Biochemist: The target is cytochrome c from Pseudomonadota, with this sequence: MRATPTKPILALTLASLLGACAHPGRHEQEAAGFVPGLGEIMAQTATRHAKLWFAGQAQNWALAAYEVDELHEGIEDAGKYHPTHKDIRQPIPDLLAQYLDQPLAALDQAVKTKNQQAFIANYDKLTAACNACHQATEFGFNVVVRPSFNPFANQAF

The starting nanobody, numbered sequentially along its chain, is: EVQLVESGGGQVETGGSLRLSCQASGSLSGLRKVAWFRQRPGKEREFVATIYIDTDITTYGSSVKGRFTISRDNAKSTVYLQMNSLKPEDTAVYYCYARARGDSSWGQGTQVTVSS

A model of the two together, with the target as the first chain:
């Protein structure tokens, strides 16, 4: 009878000093995928523009439809990857749409309906629109023309 | 081929607003872009606005930028053109246009008339 001393249980909590000083966004340089320059996209677009001419002249409407689709993709990629360029004041996607969207849409229709007269007329309108955009952005030294000869020795049209 | 049905055209006074709708026959996610074009009296068809479906990037013609807004509702398979601060020069037939890979479609057009 009587009385064990109650021993106070001292709970010692050790706080783990985990590195709480990690800086946001310091860990790894994000591996950016390759983004082609605007000039590289335009060089590929120039190839598609030339192939489109010969496909339409040969009345290969399946190839013409493919090349028009590839032109749309190239113009989209130009605006997506290069929303600004040099000292150009307007956003690149706005310029591309303003100059090119109508002639490209008209070419879609000409190719879909297999109308060679409309194809030729709207091909020339597209070519003029390419140059108008180059002029408006101080790249007027970059002149696109209807192809004068077939440079594609390994492409059947 | 996707079918496109425009609606919302009509007559409105200068300074008024209209909203055009373009309903697609299938999911918008199958499209690359949807655009609005217009043909004003005596003019060639011209670009108005585009929305790219995968990125939501929008583009506008210089004569409408700041007044018109293109938007979409995926659940309704519908693209809208909100037209504010309308001017007599906006009087036109407005056409919806859509591209999928390897294909494109036009709507039949809807008349917008802006009276002074």

Structural biologist: All the structures here are models, so every effect on binding is a prediction rather than a measurement.

Biochemist: What does Y97T do in the binder's CDR3?

Structural biologist: It is predicted to be severely damaging. Y97 packs against target A105 and hydrogen-bonds to target D108. Threonine keeps a hydroxyl but makes no lasting contact, probably because it is too short to reach.

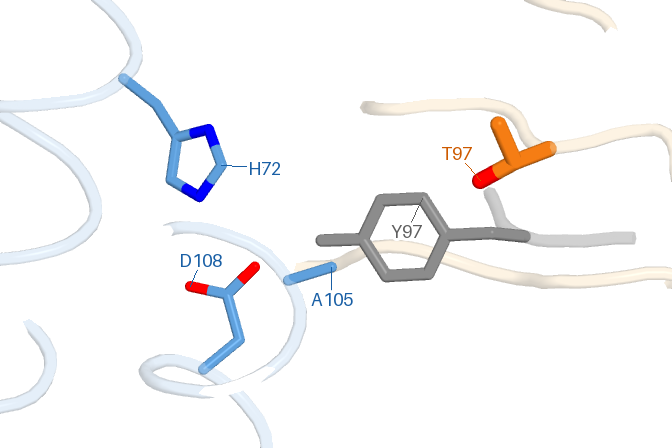
Y97T near target H72, A105 and D108, with the old side chain gray, the new one orange and target residues blue. Each close-up shows one of several predicted models, with close polar atoms joined by dashes; the text counts only contacts that most of the models share.

Biochemist: And Y97K, with a longer side chain?

Structural biologist: That scores far below the starting design. Lysine trades the tyrosine's contacts for a salt bridge to target D101, while binder F37 and F47 lose packing on target Q102 and D101, respectively. The new charge pair apparently cannot substitute for the ring's fit.

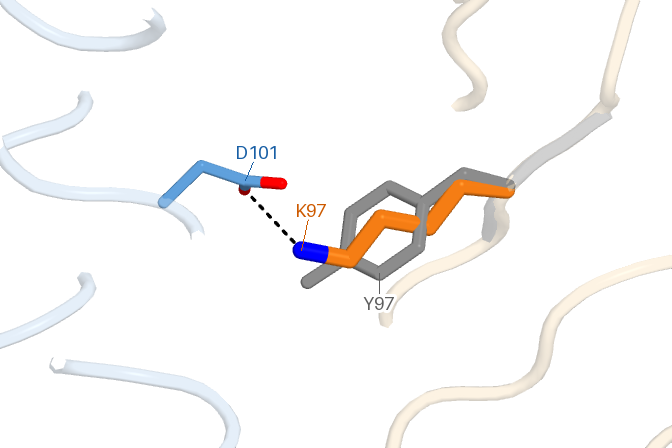
Y97K and target D101, with the old binder laid onto the new pose.

Biochemist: How about T59L in CDR2, with Y97F and G102A in CDR3?

Structural biologist: The calculation strongly disfavors the set and finds no reliable binding arrangement. Originally, T59 rests on target P93, D94 and A97, and the G102 backbone hydrogen-bonds to target D69. Phenylalanine lacks the hydroxyl for target D108, but no single replacement can be blamed.

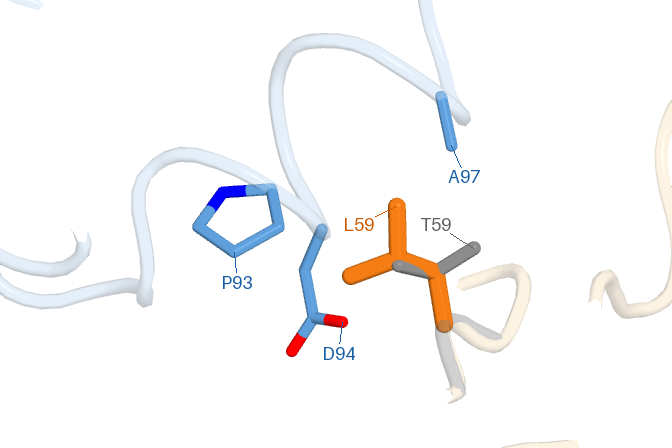
T59L near target P93, D94 and A97, with the variant laid onto the earlier pose.

Biochemist: What happens with S104R in CDR3?

Structural biologist: Predicted binding is sharply reduced. S104 packs on target D108, and its backbone hydrogen-bonds to target K112. Arginine forms salt bridges with target D69 and D108 and a hydrogen bond to the A65 backbone, but the K112 bond disappears, as does binder R99's hydrogen bond to target H72. It may be crowding R99, which pairs with those same acids in the starting design.

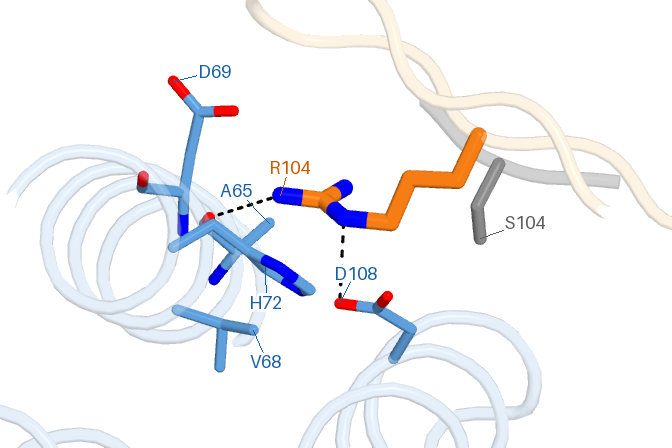
S104R among target A65, D69, H72 and D108.

Biochemist: What of T50N in CDR2, with D103Q and S104E in CDR3?

Structural biologist: This variant scores below the starting design. T50's hydrogen bond to target D101 dwindles to a glancing contact, and position 103 loses its faint touch on target K112. E104 sets a negative charge beside target D108, a plausible but unisolated cause.

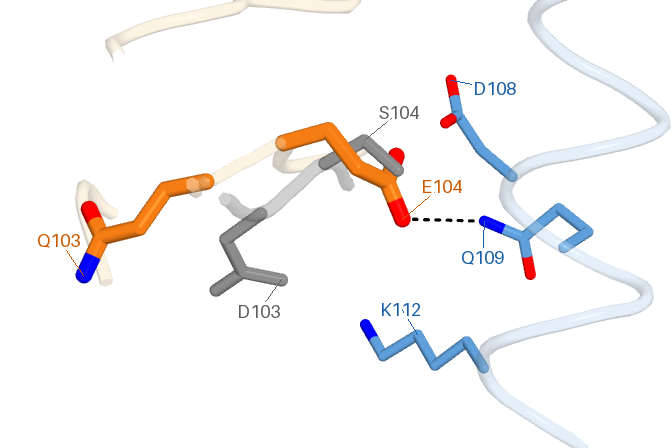
S104E and D103Q near target D108, Q109 and K112.

Biochemist: And G102N by itself?

Structural biologist: It is predicted to be advantageous and becomes the current lead. Asparagine preserves the backbone hydrogen bond to target D69 and also packs against that residue. The gain likely comes from covering helix surface that glycine leaves bare.

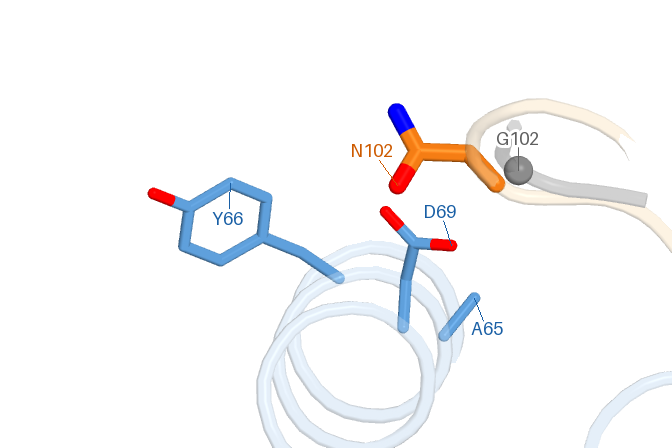
G102N beside target A65, Y66 and D69.

Biochemist: How do T50Y and T55V in CDR2 fare with Y97S?

Structural biologist: They score far below the current lead, and the complex cannot be modeled with confidence. T55 has no stable contact to lose, whereas T50 and Y97 hydrogen-bond to target D101 and D108, respectively. Losing the ring at 97 could suffice, though bulk at 50 may contribute.

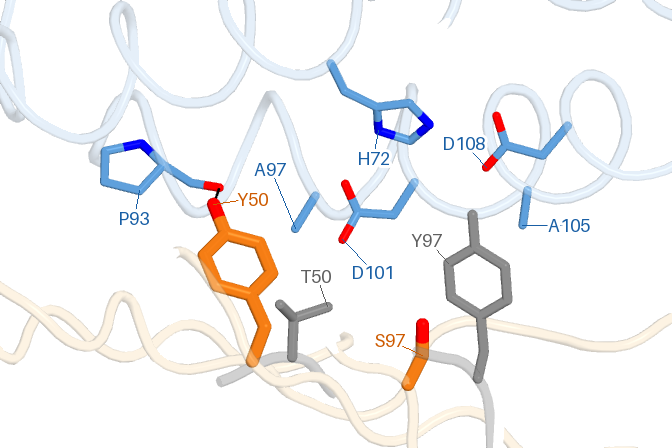
T50Y and Y97S near target A97, D101, A105 and D108.

Biochemist: What about R32S in CDR1, with A100S and S104A in CDR3?

Structural biologist: Predicted binding is essentially unchanged, so the lead stands. S32 gives up arginine's salt bridges to target D69 and E73, while binder K33 gains a hydrogen bond to target H72. Position 100 still only grazes D69. Alanine keeps serine's contacts with target D108 and K112, suggesting that smallness matters more than a hydroxyl at 104.

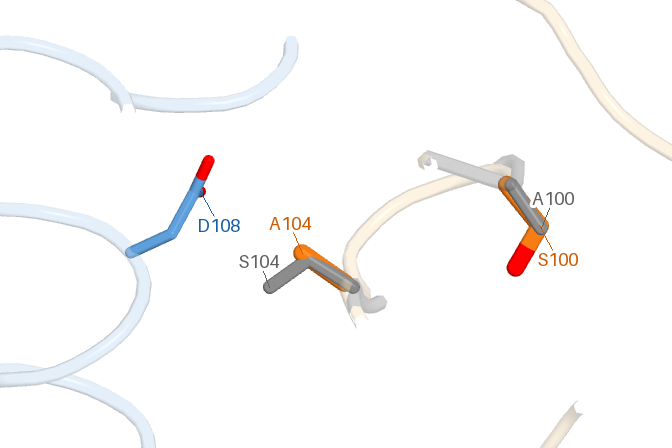
S104A and A100S, shown with target D108.

Biochemist: Suppose K33R in CDR1 joins R99A and S104D in CDR3?

Structural biologist: That is expected to reduce affinity greatly, and no credible pose emerges. In the lead, K33 pairs with target D101, and R99 pairs with target D69 while packing on and hydrogen-bonding to H72. Alanine cannot do that job, and D104 would put an acid near target D108, but their effects are inseparable here.

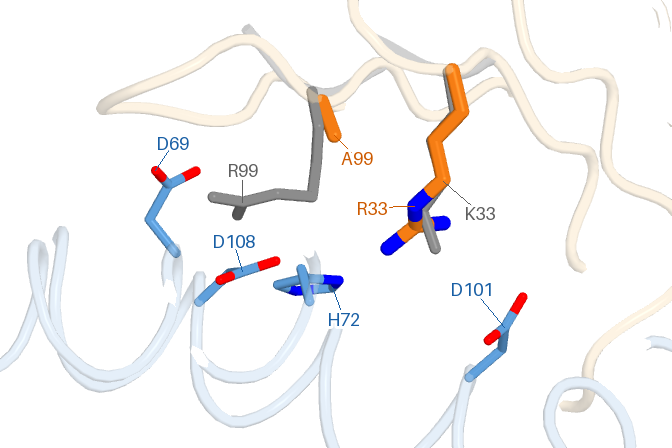
R99A and K33R near target D69, H72, D101 and D108, with the variant laid onto the earlier pose.

Biochemist: And K33R with I57F in CDR2?

Structural biologist: The pair is strongly disfavored by the calculation. R33 retains the salt bridge to target D101, and F57 packs on target P93, whereas isoleucine only brushes K80. However, binder S62 loses its backbone hydrogen bond to target Q98, and N102 its packing on target D69. The larger side chains may shift the fit, though either could be responsible.

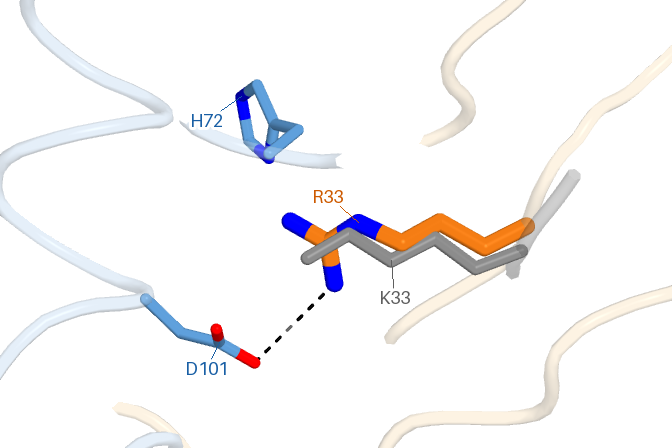
K33R beside target H72 and D101.

Biochemist: What does D103G do in CDR3?

Structural biologist: Predicted binding falls steeply. Aspartate only grazes target K112, and glycine makes no stable contact, which hardly explains so large an effect. Binder R32 and N102 also lose contacts with target D69, so a more flexible loop may be settling differently.

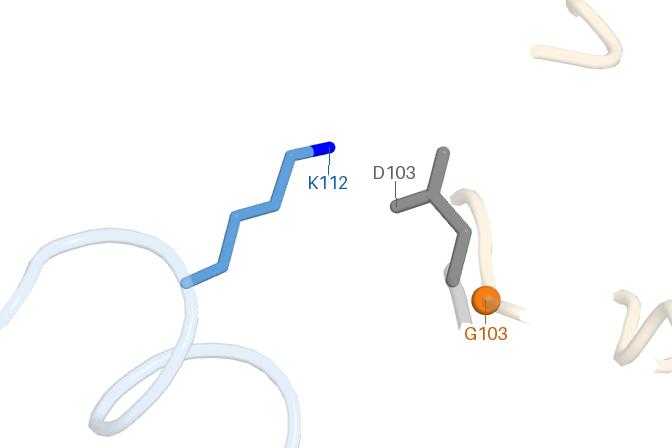
D103G near target K112.

Biochemist: How does Y97R compare?

Structural biologist: It scores far below the lead and yields no dependable pose. A positive charge might seem suited to target D108, but tyrosine's combination of a ring on target A105 and a hydrogen bond to D108 appears hard to imitate.

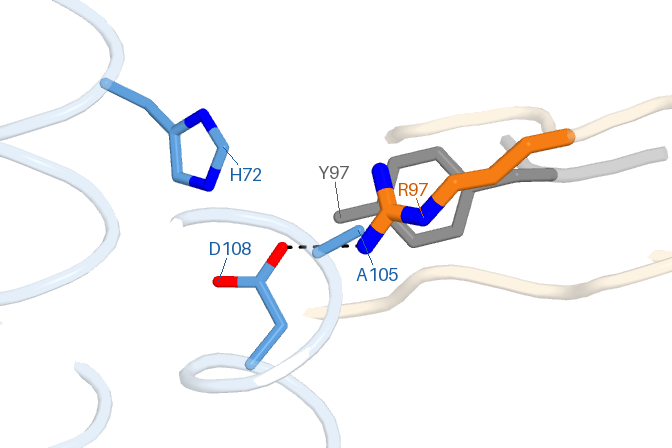
Y97R near target H72, A105 and D108.

Biochemist: And T50I alone?

Structural biologist: It is predicted to be highly damaging. Isoleucine cannot make threonine's hydrogen bond to target D101 and scarcely meets that residue. Binder T59, S62 and N102 also lose contacts. A nonpolar side chain may sit poorly beside this acid.

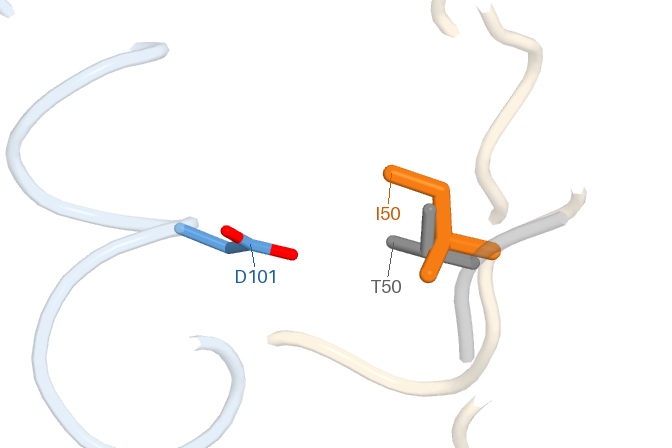
T50I beside target D101.

Biochemist: What about I57L with N102Y?

Structural biologist: Together they are expected to enhance affinity, and this variant becomes the current lead. Position 57 moves from brushing target K80 to brushing P93. Y102 gives up the backbone hydrogen bond to target D69 but packs on both Y66 and D69. That broader aromatic contact is a likely contributor, although neither replacement is tested alone.

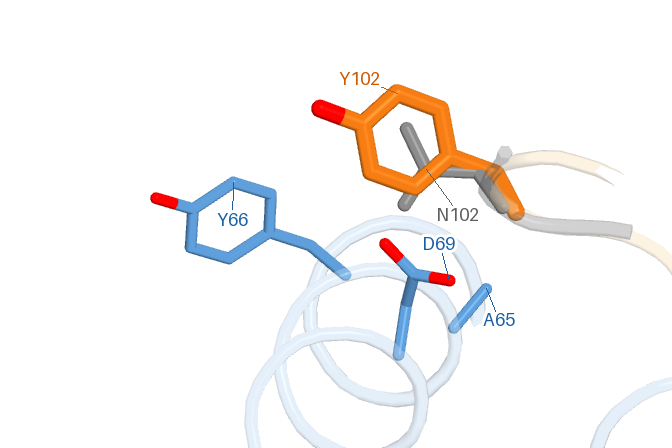
N102Y beside target A65, Y66 and D69.

Biochemist: How does R32D with S104Q turn out?

Structural biologist: The calculation heavily disfavors it, leaving the pose unresolved. In the lead, R32 pairs with target D69 and E73, which would tend to repel aspartate. Glutamine adds bulk where the S104 backbone bonds to target K112. Either could be costly.

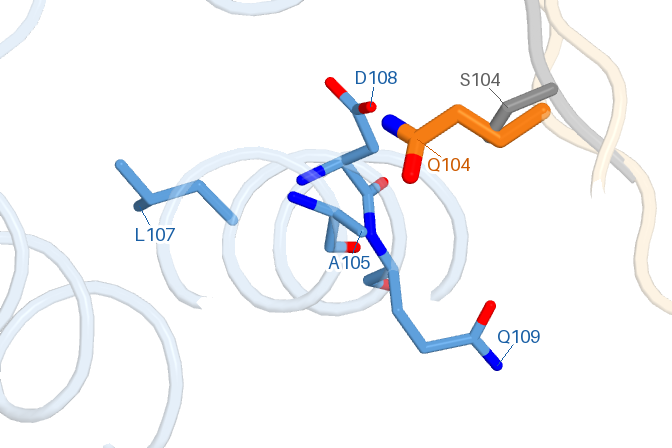
S104Q near target A105, D108 and Q109, with the variant laid onto the earlier pose.

Biochemist: And R32K with R101P in CDR3?

Structural biologist: Both are predicted to be tolerated, with no clear gain, so neither is kept. Lysine retains the salt bridge to target D69 but loses the contacts with E73. R101 only skims D69 in this lead, as does proline, so there seems little to lose there.

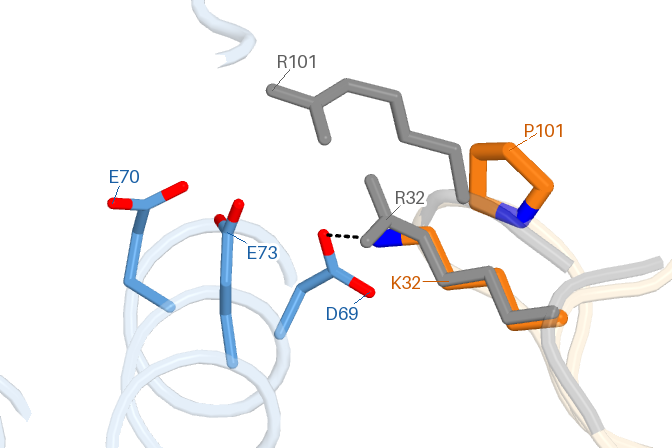
R32K and R101P near target D69, E70 and E73.

Biochemist: What about R32K with T50N and T55S?

Structural biologist: Predicted binding is improved, and all three are carried forward. K32 pairs with target E73 but no longer with D69. N50 gives up the hydrogen bond to target D101, so that bond is apparently dispensable. S55 hydrogen-bonds to target E76, where threonine has no steady partner, and framework K65 gains packing on target D94. The new bond may help, but the credit belongs to the combination.

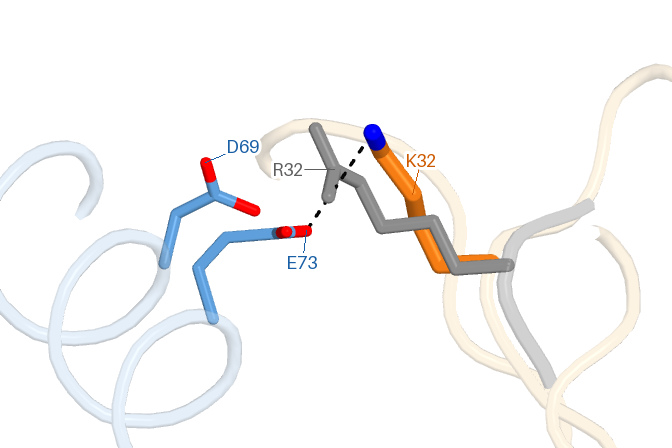
R32K beside target D69 and E73.

Biochemist: Which design is best overall?

Structural biologist: That last variant, which carries R32K, T50N, T55S, I57L and G102Y relative to the start. It scores far above the starting design, and its interface is modeled with confidence.

Its sequence is: EVQLVESGGGQVETGGSLRLSCQASGSLSGLKKVAWFRQRPGKEREFVANIYIDSDLTTYGSSVKGRFTISRDNAKSTVYLQMNSLKPEDTAVYYCYARARYDSSWGQGTQVTVSS

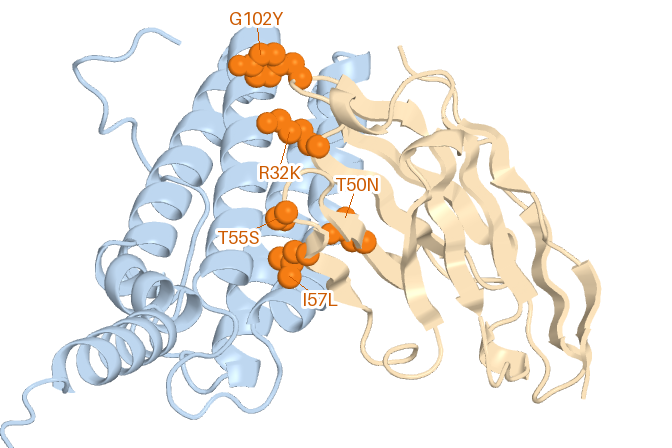
The final complex, with the target pale blue, the binder pale orange and the side chains that differ from the start as orange spheres.

Biochemist: So what does this target want from a binder?

Structural biologist: The predictions favor a close fit across its acidic helical face. In CDR3, that means tyrosine at 97 against target A105 and D108, arginine at 99 against target D69 and H72, and a side chain that packs at 102, with tyrosine covering target Y66 and D69. Aspartate suits 103, where it pairs with target K112 in the final model, and 104 does best with serine or alanine.

Elsewhere, the favored design has lysines at 32 and 33 facing target E73 and D101, a compact polar residue at 50, and serine at 55 reaching target E76. Binder L57 and T59 rest on target P93. The framework contributes too, with F37 and F47 against target D101, W106 against target A105, and K65 paired with target D94.

The calculations argue against replacing Y97, putting glycine at 103 or a nonpolar residue at 50, and enlarging 104. Variants that place acids at 32 or 104 also fare poorly, though only in combinations. Even on this acidic surface, extra positive charge is disfavored where its salt bridges come at the expense of existing contacts.